The target is a tail assembly chaperone protein from an unclassified Caudoviricetes virus.

Target sequence: MVILNLDKPRELKFSHKAMRQFCALTKTSVPELREAVQRYDLMATAVYCMLAAQDSSLTPNQVEDMLDELPVLEVYTKAVEAVSEALQGDEDAKEAPENEEENPPAAAGAGKEA

Starting minibinder: SDSPLARVLRPAEPRLRALLARGPEVSPRKARNARKNLVEIYKHLEKEAPPEEREELARKRLEAARQI

Every structure and binding effect described here is a model's prediction, and none is an experimental finding.

## Trial 1

Do P4F, L5F and N33Y make the binder–target association less stable? Yes, it is predicted to be far less stable. In the binder's first helix, Pro4 rests on the target's Gln38, and Leu5 on its Leu73 and Tyr76. The binder's Asn33, in the second helix, grazes target Glu69. The variant has no reliable placement on the target. Added aromatic bulk may crowd the interface, but no single swap can be blamed.

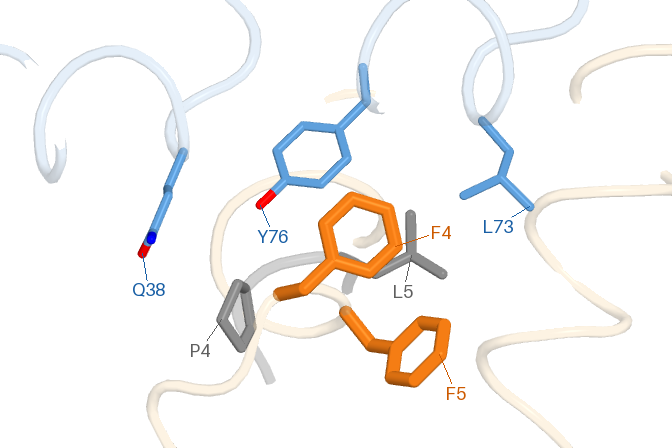
P4F and L5F beside target Gln38, Leu73 and Tyr76, with old side chains gray, new ones orange and target residues blue. Only one of the repeated predictions is pictured each time, with dashes for its possible hydrogen bonds; the text goes by what most predictions agree on, which may be fewer bonds.

## Trial 2

Would you expect K30Q to help this binder engage the target? No, it should greatly hinder engagement. Lys30, in the binder's second helix, lies against target Glu69, and with glutamine there the model finds no convincing complex. Glutamine is polar but neutral, so the likely cost is the loss of a positive charge facing an acidic surface. The starting design remains the running best.

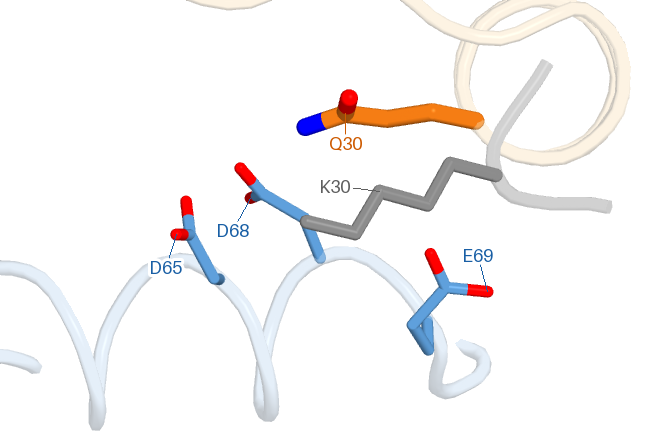
K30Q with target Asp65, Asp68 and Glu69.

## Trial 3

With V8F, R15H and E40A, does the binder become less sticky toward the target? No, it is predicted to become stickier, and all three swaps are carried forward.

In the binder's first helix, Phe8 keeps valine's contacts with target Gln38, Tyr40, Met43 and Tyr76 and also reaches Val72, plausibly filling this largely nonpolar patch better. The binder's His15 stays against target Tyr40, trading arginine's salt bridge to Glu64 for hydrogen bonds to Glu64 and Asp68. Binder position 40, in the second helix, makes no lasting contact before or after. The credit cannot be divided among the swaps.

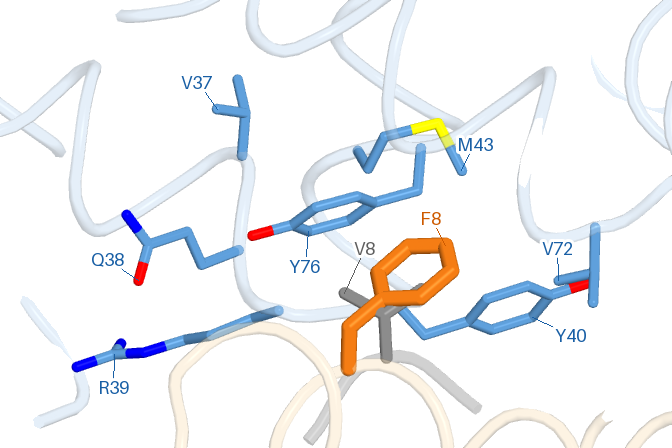
V8F among target Val37, Gln38, Arg39, Tyr40, Met43, Val72 and Tyr76.

## Trial 4

Which direction does affinity for the target move with L5F, F8W and R29L? The prediction moves sharply downward. The binder's Phe5 touches target Leu73 and Tyr76 as leucine did, while its Trp8 keeps phenylalanine's partners and adds target Arg39 and Val75. In the binder's second helix, Leu29 gives up arginine's salt bridge to target Glu69. That lost charge pair or overcrowding by the larger rings could explain the drop. Touching more residues does not guarantee a better fit.

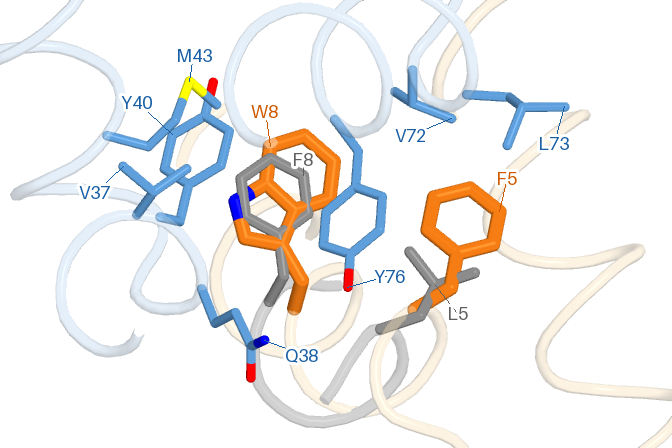
F8W and L5F with target Val37, Gln38, Tyr40, Met43, Val72, Leu73 and Tyr76.

## Trial 5

Does the variant with A12D, L19K and K30G gain or lose affinity compared with the running best? It loses a great deal of predicted affinity. Beforehand, the binder's Ala12 and Leu19, both in the first helix, lie against target Tyr40 and Asp68 respectively, and its Lys30 forms a salt bridge with target Asp65. Afterward, no dependable pose emerges. Aspartate may be unwelcome beside an aromatic ring, and glycine both removes a charge and tends to loosen a helix.

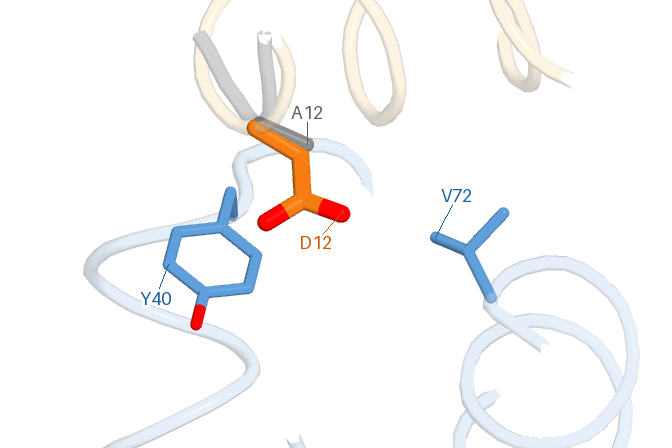
A12D near target Tyr40 and Val72.

## Trial 6

Does the variant with R7W, A12F and N37Y bind more tightly than the running best? No, predicted binding is much weaker. The binder's Arg7, in the first helix, only brushes target Gln38, and its Ala12 sits against target Tyr40. Its Asn37, in the second helix, hydrogen-bonds to the target backbone at Leu70 and Val72. The model cannot place the variant with confidence. Large rings may not fit where alanine and asparagine sat so close to the target.

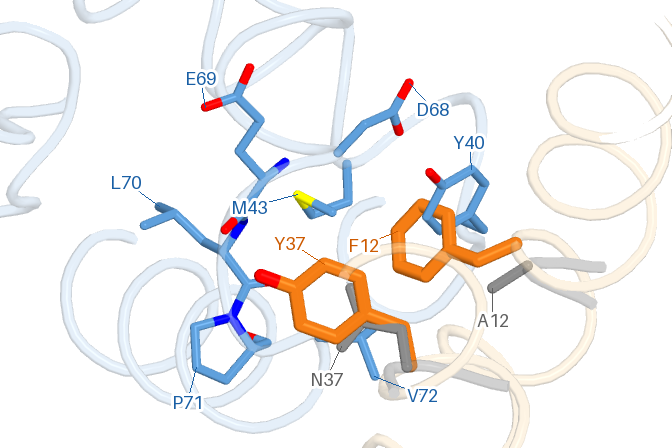
N37Y and A12F, overlaid on the earlier pose, with target Tyr40, Met43, Asp68, Glu69, Leu70, Pro71 and Val72.

## Trial 7

Do H15N, L16S and K30I make the association less stable? Yes, the modelled association is far less stable, with no trustworthy pose. The swaps remove the binder's His15, which hydrogen-bonds to target Glu64 and Asp68, and its Lys30, which pairs with target Asp65. The binder's Leu16, in the first helix, has no lasting target contact to lose. Shorter asparagine may fall short of histidine's partners, and isoleucine cannot form a salt bridge.

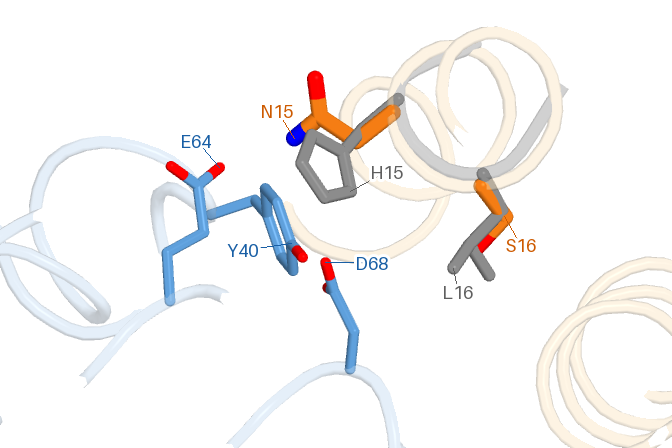
H15N and L16S, overlaid on the earlier pose, with target Tyr40, Glu64 and Asp68.

## Trial 8

Would you expect L16F to help this binder engage the target? Yes, it should help, and the swap joins the running best. Where leucine made no steady contact, the binder's Phe16 settles against target Asp68 and Val72. The binder's Phe8 also gains a backbone-to-backbone hydrogen bond with target Gln38. This lone swap earns the credit, probably because the ring spans a gap and covers more of the target's nonpolar Val72.

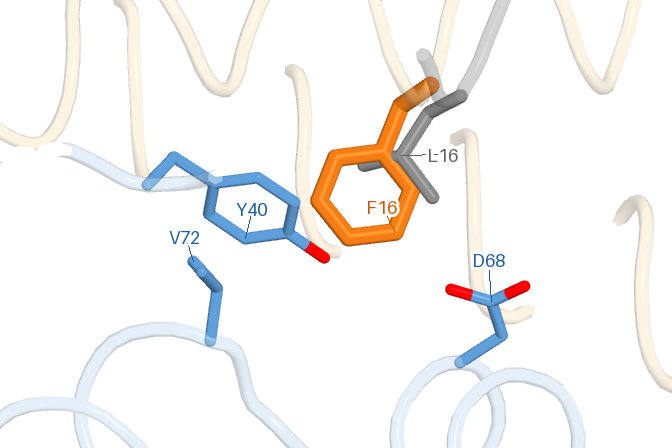
L16F with target Tyr40, Asp68 and Val72.

## Trial 9

With L5A, L19R and K30Q, does the binder become less sticky? Yes, it is predicted to be less sticky. The binder's Arg19 replaces leucine's simple contact with target Asp68 by salt bridges to Glu64, Asp65 and Asp68. However, the binder's Ala5 scarcely reaches target Leu73 and Tyr76, and its Gln30 only skims target Asp65, where lysine made a salt bridge. Binder Pro4 and Arg7 also let go of target Gln38. The new charge pairs apparently cannot offset these losses.

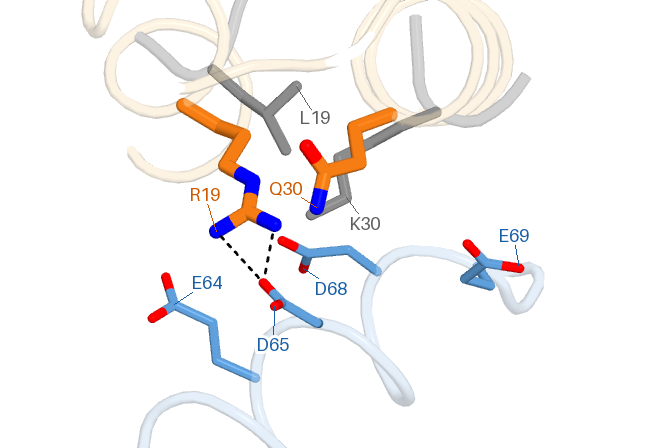
L19R and K30Q facing target Glu64, Asp65, Asp68 and Glu69.

## Trial 10

Which direction does affinity move with L5R, F8R and A40R? It moves downward in the prediction. The binder's Arg5 keeps target Leu73 but loses Tyr76. Its Arg8 hydrogen-bonds to target Gln38 and Tyr76 but abandons phenylalanine's contacts with Arg39, Tyr40, Met43 and Val72. Its Arg40 meets target Pro71, whereas alanine just grazed Leu73. Positive charge seems a poor substitute for hydrophobic packing on this side of the site.

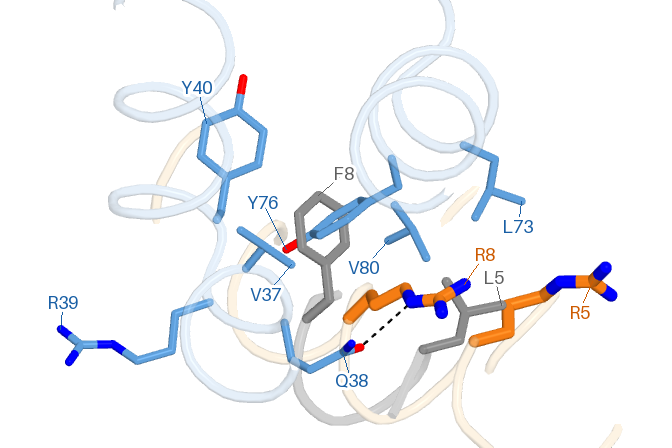
F8R and L5R with target Val37, Gln38, Arg39, Tyr40, Leu73, Tyr76 and Val80.

## Trial 11

Does the variant with F16Y, N33K and H44E gain or lose affinity? Neither, as predicted affinity is roughly conserved, so the running best stays. The binder's Tyr16 keeps target Val72 but loses Asp68. In the binder's second helix, Lys33 leans on target Glu69 in place of asparagine's hydrogen bond, and Glu44 touches target Leu73 just as histidine did. These positions appear tolerant, although opposing effects could be cancelling.

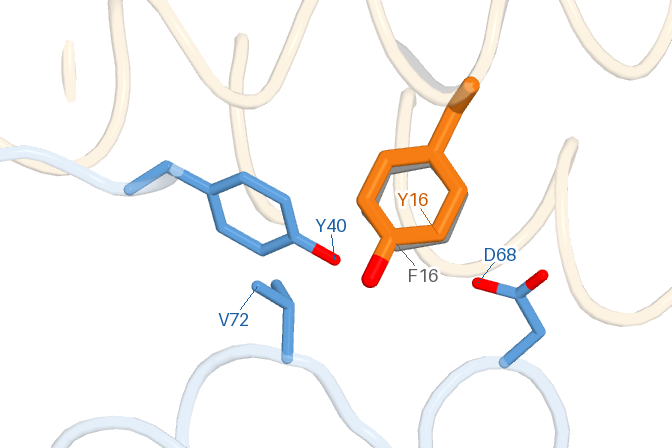
F16Y near target Tyr40, Asp68 and Val72.

## Trial 12

Does the P4I variant bind more tightly than the running best? No, predicted binding is essentially unchanged, and the swap is set aside. The binder's Ile4 rests on target Gln38 as proline did. Hydrogen bonds from binder Arg7 and Phe8 to that glutamine disappear, as does binder Pro11's contact with target Tyr40, which suggests that these contacts are dispensable.

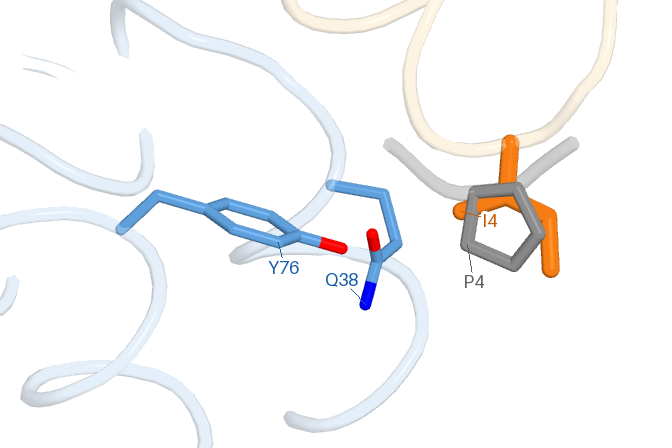
P4I beside target Gln38 and Tyr76.

## Trial 13

Do P4Q, R7Y and R29K make the association less stable? Yes, it is computed to be much less stable. The binder's Gln4 makes only glancing contact with target Gln38 and Tyr76, where proline sat against Gln38. Its Tyr7 lies on target Gln38 and Arg39 but lacks arginine's hydrogen bond, and its Lys29 preserves the salt bridge to target Glu69. Binder Ile41 also loses target Val72. Looser packing may contribute, but the contacts do not fully explain so large a drop.

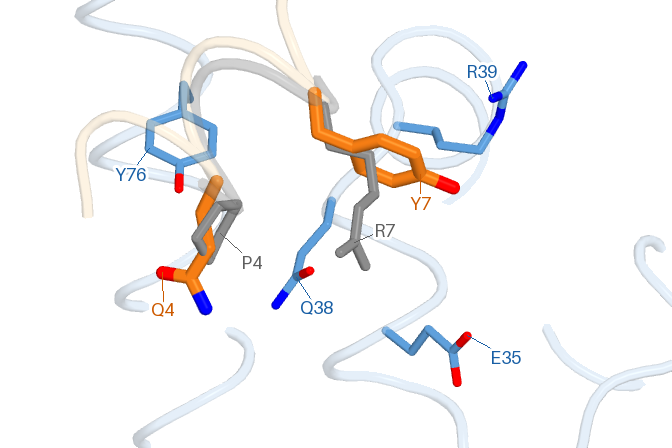
R7Y and P4Q with target Glu35, Gln38, Arg39 and Tyr76.

## Trial 14

Would you expect L5V to help this binder engage the target? No, predicted engagement seems unaffected, and leucine stays. The binder's shorter Val5 loses target Leu73 but holds on to Tyr76. A branched hydrophobic side chain that still reaches the tyrosine appears to be enough here.

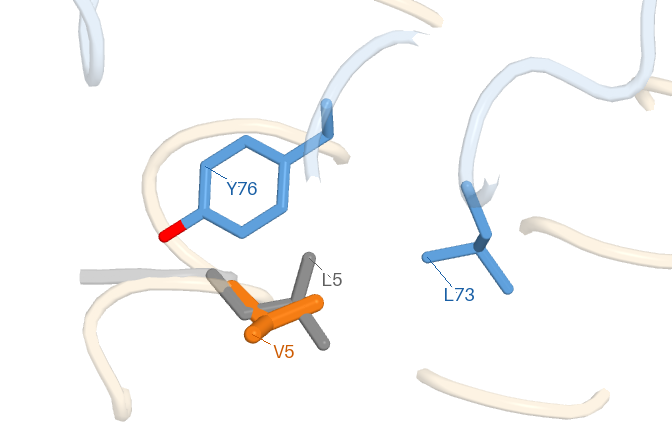
L5V with target Leu73 and Tyr76.

## Trial 15

With P4I, L19I and K36L, does the binder become less sticky? No, it is predicted to become stickier, and all three swaps enter the running best. The binder's Ile4 and Ile19 keep their predecessors' partners, target Gln38 and Asp68 respectively. Binder position 36, in the second helix, has no lasting target contact as either lysine or leucine. Binder His15 gains packing against target Asp68, while the contacts lost in trial 12 vanish again.

Since P4I alone changed little, the benefit probably involves L19I, K36L or the combination. The contacts offer no clear explanation.

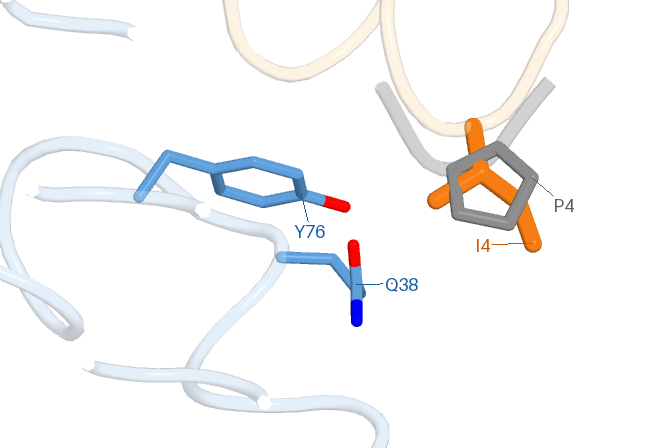
P4I with target Gln38 and Tyr76.

## Trial 16

Which direction does affinity move with N37V? The prediction moves steeply downward, and no credible pose remains. The binder's Asn37 touches target Val72 and hydrogen-bonds to the backbone of Leu70 and Val72, where a target loop enters a helix. Valine is similar in size but has no side-chain amide, so losing those bonds is the likeliest cause.

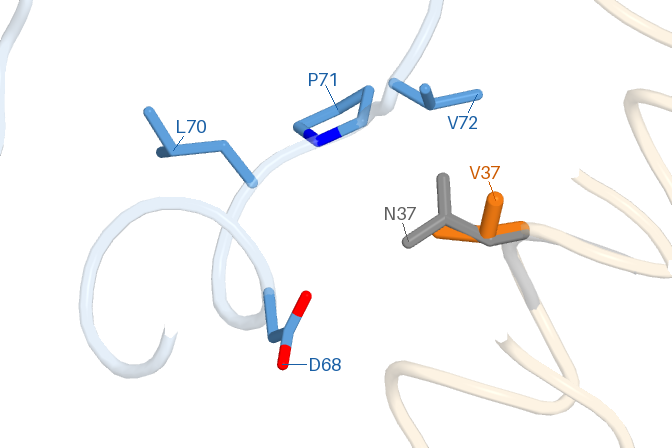
N37V, overlaid on the earlier pose, with target Asp68, Leu70, Pro71 and Val72.

## What this target wants

The best design overall comes from trial 15 and carries P4I, V8F, R15H, L16F, L19I, K36L and E40A. It is predicted to bind far better than the start, with a confidently modelled interface.

Final minibinder: SDSILARFLRPAEPHFRAILARGPEVSPRKARNARLNLVAIYKHLEKEAPPEEREELARKRLEAARQI

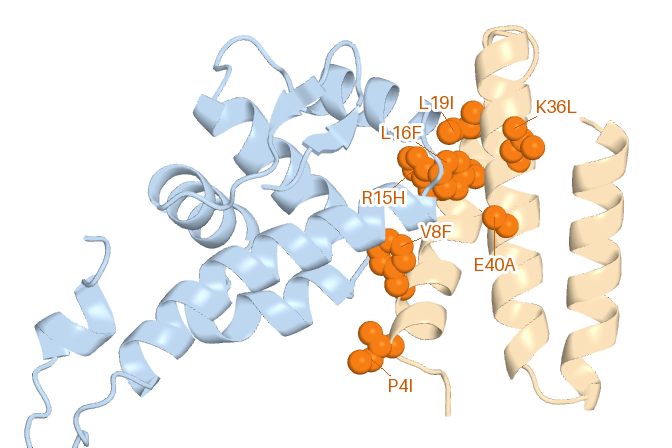
The final complex, with the target pale blue, the binder pale orange and side chains that differ from the start as orange spheres.

The predictions favor hydrophobic side chains along the binder's first helix: phenylalanine at 8 against target Tyr40, Met43, Val72 and Tyr76, an aromatic ring at 16 over target Val72, and leucine or valine at 5 against target Tyr76. They also favor keeping the binder's small Ala12 beside target Tyr40.

Toward the target's acidic Glu64, Asp65, Asp68 and Glu69, they favor hydrogen bonding from binder His15 and positive charge at binder positions 29 and 30. Binder Asn37 supplies an amide for the target's backbone. Single swaps support Phe16, Lys30 and Asn37 most directly.

The clearest things to avoid are removing the charge at binder position 30 or the amide at 37. Arginine at binder positions 5 and 8, and bulkier rings at 4, 5, 7, 8 or 12, also accompany weaker predicted binding, though each was tried only alongside other swaps.